# Substitutions in a minibinder against a putative bacterial endonuclease

The target is a putative endonuclease from bacteria, or possibly one domain of it.

Target sequence: MFYVYILFSSSLEKYYVGYTENVSIRLNQHNAGKGNYTSKGVPWILITIVECTSRSSAAQLELKIKKRGIKRYLQDQGLV

Starting binder sequence: QLEEDKEVLREILSALSYREFEKYKEAAKIALRSGNKYAYITKPNGEPYTMSMENFKKAAEEVFKEFDEIFKKLENQ

A model of the two together, with the target as the first chain:
Amino acid sequence: MFYVYILFSSSLEKYYVGYTENVSIRLNQHNAGKGNYTSKGVPWILITIVECTSRSSAAQLELKIKKRGIKRYLQDQGLV
Amino acid sequence: QLEEDKEVLREILSALSYREFEKYKEAAKIALRSGNKYAYITKPNGEPYTMSMENFKKAAEEVFKEFDEIFKKLENQ
């Protein structure tokens, strides 16, 4: 099972989208500060997740969200 | 467990400016509407923290009020 996830950083005022098999593990990697977003992006909060049956479908959905714009996608879903 | 959930949220919010706090509240409301069973957040040290969405709602209702009052008092100084 794969998950497309959207995070928000209140300190950066930015959304992030990715996909993973395990949301908790991926969030820990994001927040460690060593590989990507610095301590400046903490705190992150998970906005939403979407279950996908395959890695391919998760990657396609992530790309769709990136092309649309994360905030616009959330508006389409009635979340913003 | 709910009391621990509240303390984690207090820890997070205590590190925020007023603008960051307002944005955090906005994002939390979106997360609450998402239908997710769990809230996934990060502590100030970067460590992930998970609570049920039910507990997140209860904790946020109390703790956001506390910080609304804290920031209101600071504005009046």

All structures and binding effects described here are computed predictions, and none has been measured.

## A27R

Assume A27R is introduced into the binder. Is binding predicted to drop?

Yes, it is predicted to drop. A27 sits in the binder's second helix and rests against target F8. With arginine there, the binder can no longer be placed reliably on the target. A long, charged side chain is probably a poor replacement for a methyl group beside an aromatic ring. The starting design remains the template, meaning the best design so far, on which each candidate is built.

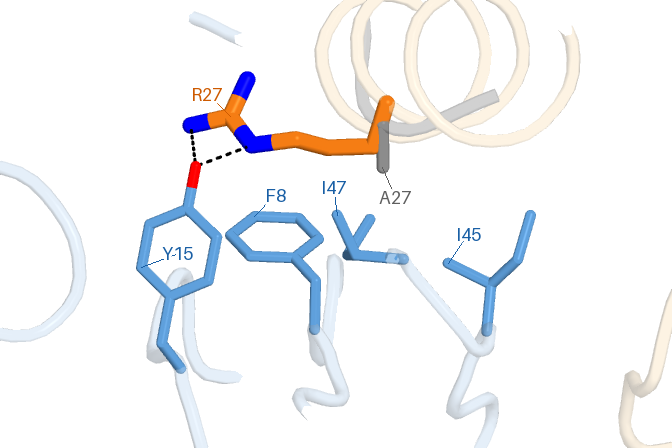
A27R, with the old side chain in gray, the new one in orange, and target F8, Y15, I45 and I47 in blue. Throughout, dashed lines are the polar contacts of just the one model drawn; the text goes by what most predictions agree on, which may be fewer bonds.

## A31I

Does the A31I candidate show enhanced predicted affinity over the template?

No, its predicted affinity is diminished. Binder A31, one turn further along the second helix, only grazes target I45, L46 and I47. Isoleucine would match these hydrophobic neighbours chemically, yet the candidate has no dependable bound arrangement, which suggests too little room for a branched side chain. Alanine stays.

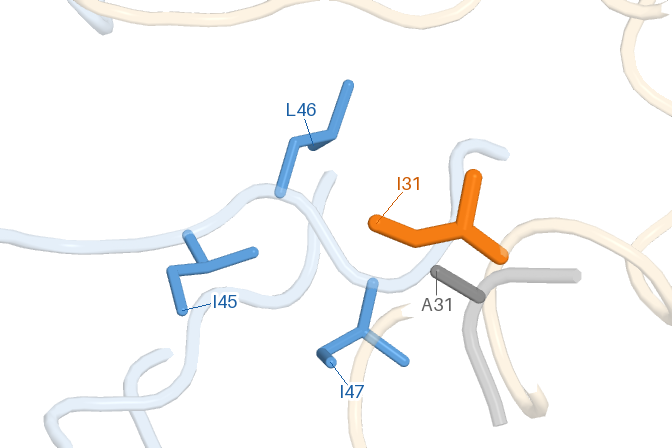
A31I beside target I45, L46 and I47.

## E20A

Does E20A represent an improvement in modelled binding?

No, modelled binding is neither better nor worse. E20, in the binder's second helix, touches target S11, whereas alanine touches target S10. Elsewhere, binder S34 gains a hydrogen bond to the backbone of target I47, binder T42 gains one to target N31, and binder Y24 loses contact with target P43. These shifts may offset one another, and the glutamate's charge appears dispensable. The substitution is not carried forward.

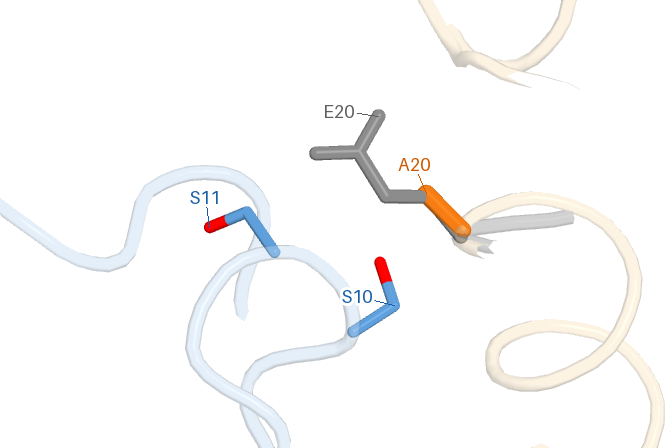
E20A with target S10 and S11.

## E20L

Does E20L make the binder hold the target better?

No, it is predicted to bind worse. The template's glutamate lies against target S11, but the leucine candidate finds no convincing placement. Since alanine is tolerated, loss of charge is unlikely to be the whole cause. A bulky hydrophobic group may sit badly beside the target's small, polar serines. The template keeps E20.

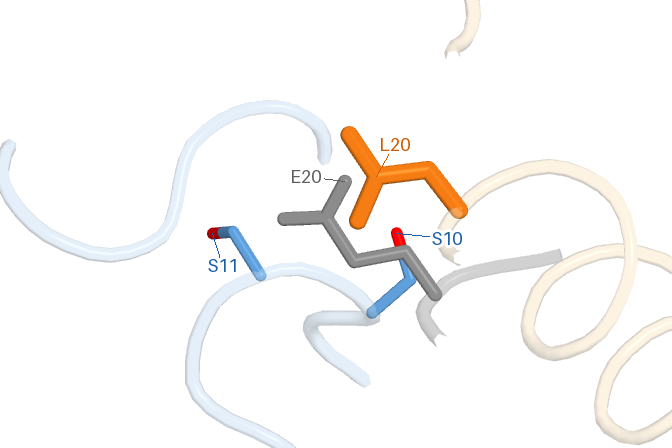
E20L near target S10 and S11.

## K23V

Suppose the binder carries K23V. Is binding expected to weaken?

Yes, it is expected to weaken. From the binder's second helix, K23 reaches target F8, S10 and E13, while the valine candidate's position on the target is uncertain. Lysine offers a flexible hydrocarbon stem to the ring and a positive tip near the glutamate. Valine lacks both reach and charge, which may account for the loss. It is not adopted.

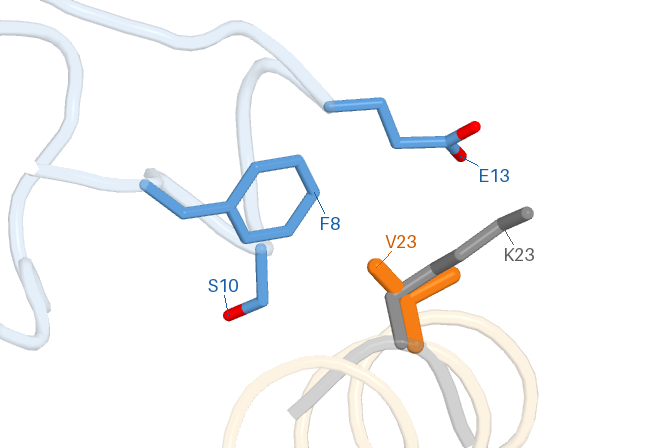
K23V with target F8, S10 and E13.

## A27V

Does A27V enhance computed affinity relative to the template?

No, computed affinity falls. Binder A27 meets target F8, and with valine in its place no trustworthy complex emerges. Valine is uncharged, so size is a likelier common explanation for this result and that of A27R, although valine's weaker preference for helices could contribute. The template is unchanged.

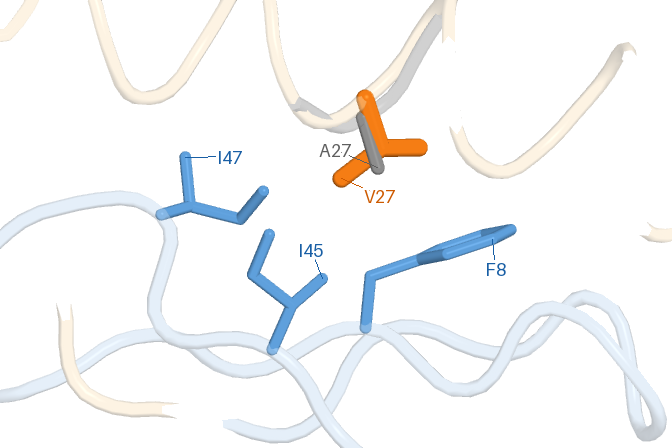
A27V beside target F8, I45 and I47.

## K23S

Is the K23S candidate an improvement in predicted binding?

No, it is a predicted regression. The binder's lysine spans target F8, S10 and E13, whereas serine leaves the binding geometry unresolved. A short polar residue and a short hydrophobic one have now both fallen behind, suggesting that polarity cannot stand in for lysine's length or charge. K23 stays.

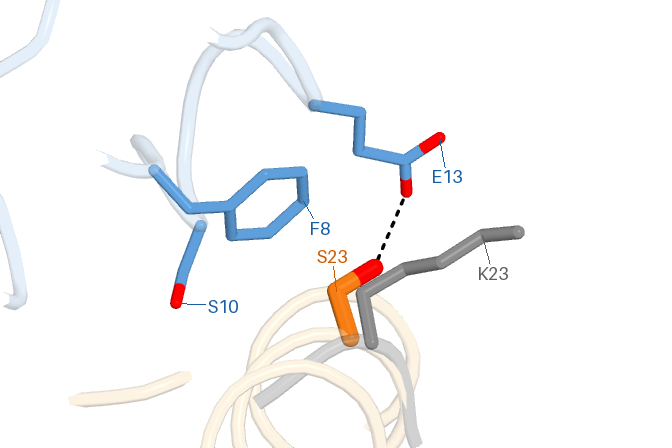
K23S near target F8, S10 and E13.

## R19A

Does R19A help the binder bind the target?

No, it is predicted to bind far worse. R19, early in the binder's second helix, forms a salt bridge with target E13. Alanine cannot make that charge pair, and the candidate has no reliable docked position. The bridge plausibly anchors this end of the helix. The template retains arginine.

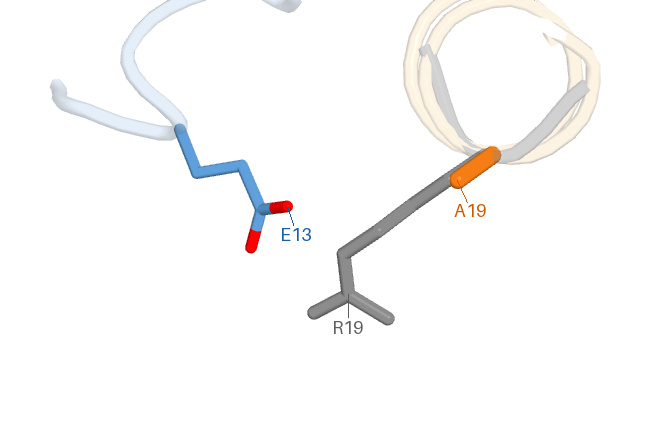
R19A laid onto the template's pose, with target E13.

## A27W

Assume A27W is introduced. Is binding predicted to fall?

Yes, it is predicted to fall sharply. The small binder alanine against target F8 becomes the largest side chain of all, and the complex cannot be modelled with confidence. Aromatic rings can stack favorably, but only where they have room. Here tryptophan probably holds the helix away from the target. A27 is kept.

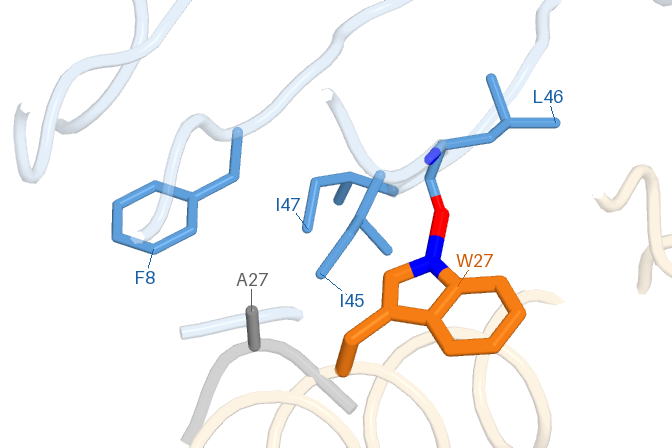
A27W with target F8, I45, L46 and I47.

## I30F

Does the I30F candidate show higher modelled affinity than the template?

No, modelled affinity is greatly diminished. I30, in the binder's second helix, nestles among target I47, L79 and V80. Phenylalanine is also hydrophobic, but gives no well-defined bound state. Shape seems to matter, as a rigid, flat ring may not fit a space that suits a branched aliphatic group. Isoleucine stays.

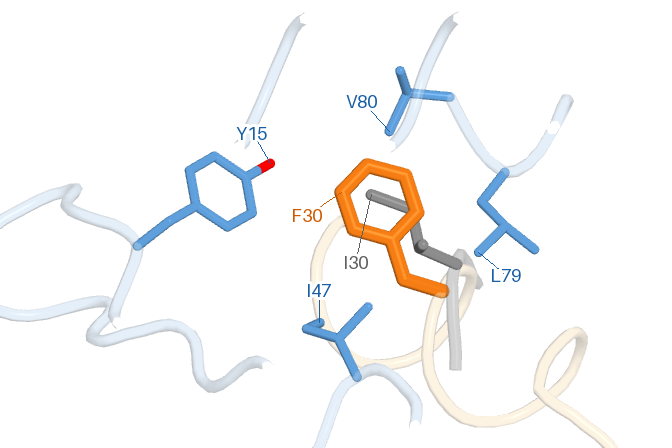
I30F among target Y15, I47, L79 and V80.

## Y18K

Does Y18K represent an improvement in computed binding?

Yes, computed binding improves. Position 18 lies near the start of the binder's second helix, and neither tyrosine nor lysine keeps a lasting contact with the target. The gain appears elsewhere, where binder P48 now touches target L27. Lysine might act through surface charge or helix preference, but the contacts do not establish a cause. This candidate becomes the template.

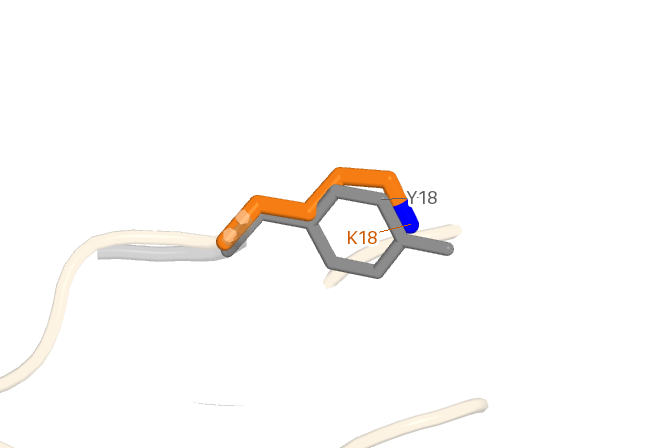
Y18K, with no target residue close enough to be drawn.

## K43T

Does K43T make the binder bind any better?

No, predicted binding stays about the same. In the binder's first strand, lysine and threonine alike only brush target V42, so little seems to depend on this side chain. The contact between binder P48 and target L27 disappears without evident cost, which cautions against crediting it for the Y18K result. The template keeps K43.

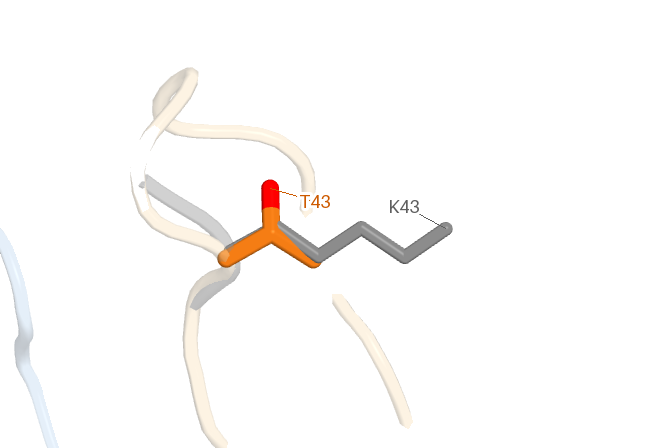
K43T, with no target residue near enough to appear.

## K23H

If K23H is added to the template, is binding expected to drop?

Yes, it is expected to drop steeply. Binder K23 lies along target F8, S10 and E13, and histidine leaves no credible fit between the proteins. Histidine is shorter, stiffer and mostly uncharged at neutral pH, so it probably complements target E13 less well. The substitution is set aside.

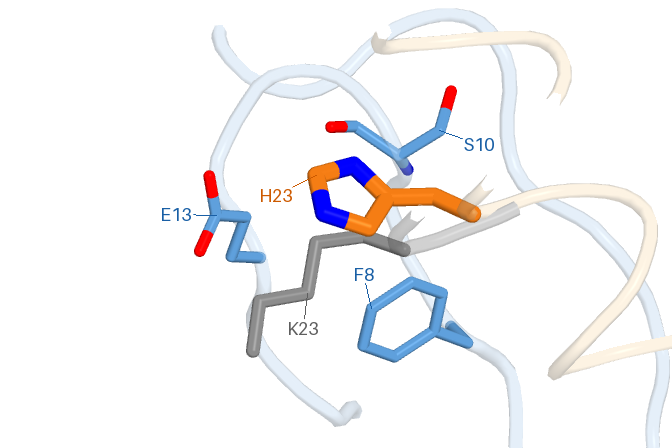
K23H beside target F8, S10 and E13.

## L16W

Does L16W give enhanced predicted affinity over the template?

No, predicted affinity is much lower. L16, in the binder loop before the second helix, leans on target P43. Tryptophan often pairs well with proline, but this candidate's placement is too uncertain to show any such pairing. The double ring may simply be too large for the loop's position against the target. Leucine is retained.

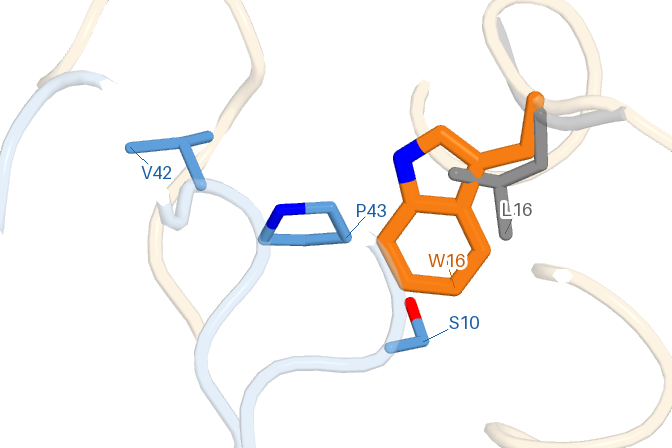
L16W laid onto the template's pose, with target S10, V42 and P43.

## M53A

Is the M53A candidate an improvement in modelled binding?

Yes, modelled binding improves. Position 53, in the binder's third helix, has no persistent target contact as either methionine or alanine, yet the interface shifts. Binder S34 picks up target L79, binder N36 hydrogen-bonds to the backbone of target I47, and binder Y40 meets target S24.

In exchange, binder Y24 leaves target S10, binder I41 leaves target I45, and the backbone hydrogen bond between binder Y40 and target L46 is lost. A smaller residue may let the binder settle differently, though these mixed changes do not clearly explain the gain. M53A joins Y18K in the template.

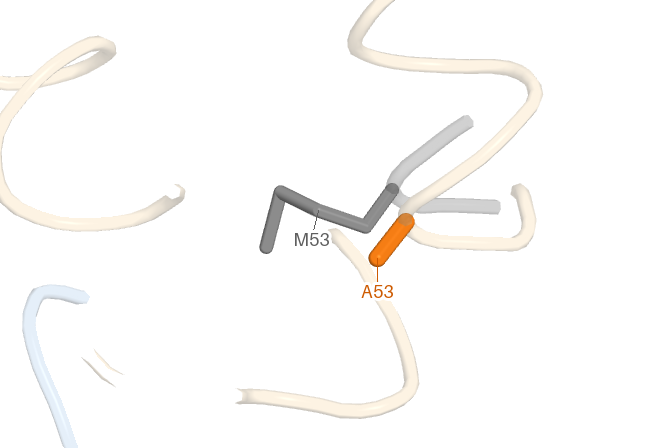
M53A, with no target residue within drawing distance.

## K23Y

Does K23Y make the binder grip the target more tightly?

No, it is predicted to bind far worse. In the current template, K23 touches target S10 and E13. Tyrosine keeps both, reaches target F8 and adds a hydrogen bond to target E13, so the contacts alone do not explain the decline. Like valine, serine and histidine, however, it lacks lysine's flexible, positively charged chain, which may be what this site needs. K23 remains.

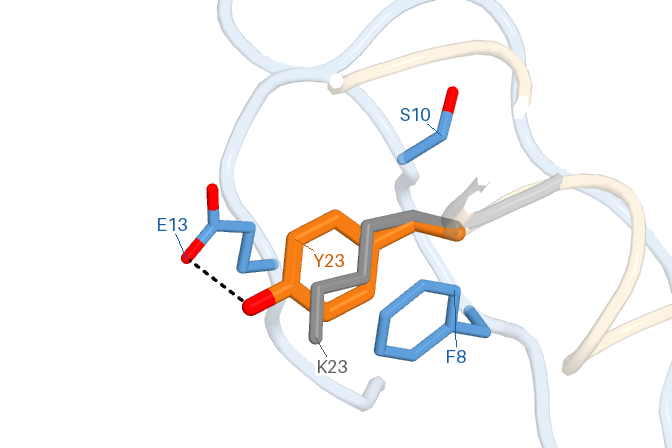
K23Y with target F8, S10 and E13.

## P48A

Suppose P48A is introduced. Is binding predicted to drop?

No, it is predicted to rise. P48, in the binder's second strand, rests on target N28. Alanine instead sits against target L27 and hydrogen-bonds to target N28 through its backbone. Proline lacks a backbone NH and restricts strand geometry, so replacing it plausibly lets the strand align better.

Several earlier interactions return: binder Y24 with target S10, binder I41 with target I45, and the backbone bond from binder Y40 to target L46. Meanwhile, binder E20 parts from target S10, binder Y40 parts from target S24, and binder T42 loses a hydrogen bond to target N28. P48A is carried forward.

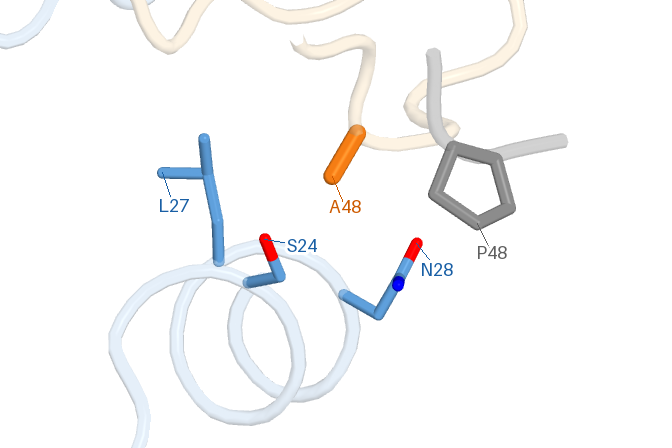
P48A beside target S24, L27 and N28.

## A27F

Does the A27F candidate show enhanced computed affinity over the template?

No, computed affinity is greatly diminished. Where binder A27 touches only target F8, phenylalanine also reaches target Y15 and I47, while binder R33 stops resting against target L79. The ring may win its contacts by displacing the helix, consistent with the losses for arginine, valine and tryptophan here. The template keeps alanine.

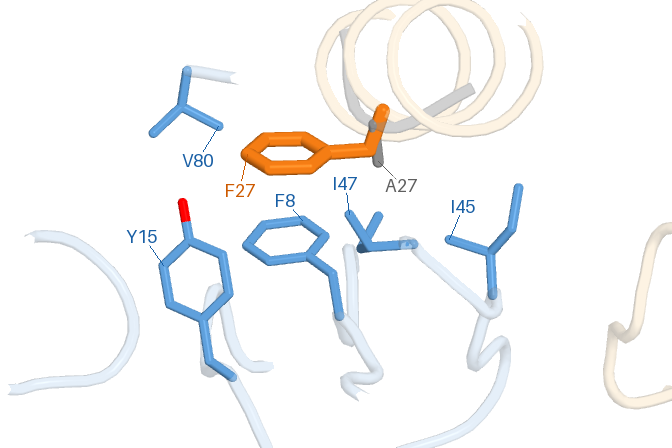
A27F among target F8, Y15, I45, I47 and V80.

## The resulting design

The best design combines Y18K, M53A and P48A. It is predicted to bind far better than the starting design, and its interface is modelled with confidence.

Final binder sequence: QLEEDKEVLREILSALSKREFEKYKEAAKIALRSGNKYAYITKPNGEAYTMSAENFKKAAEEVFKEFDEIFKKLENQ

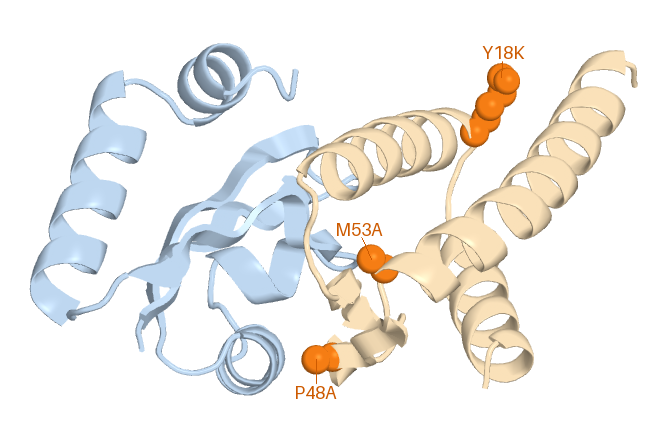
The whole final complex, with the target in pale blue, the binder in pale orange, and the side chains changed by Y18K, P48A and M53A as orange spheres.

## What this target wants from a binder

The predictions favor a closely fitting helix with flexible, positive side chains near target E13, supplied by binder R19 and K23. They favor alanine at binder position 27, against target F8, and at position 31, beside target I45 to I47. Aliphatic residues do better than the aromatics tried at binder L16, on target P43, and binder I30, on target L79 and V80.

The binder's strands carry much of the remaining modelled interface. Binder Y40 and T42 pair backbone to backbone with target L46 and W44, and binder I41 and F56 cover target I45, though none of these is tested by substitution. At binder position 48, alanine is preferred to proline, meeting target L27 and offering its backbone to target N28. Away from the interface, binder K18 and A53 are favored for reasons that remain unclear, while E20A and K43T make little difference.

The predictions argue against enlarging binder A27 or A31, replacing the positive residues at 19 and 23, putting leucine at 20, or introducing large rings at 16 and 30. Even where a bigger side chain touches more of the target, they favor the residue whose size and charge suit the site.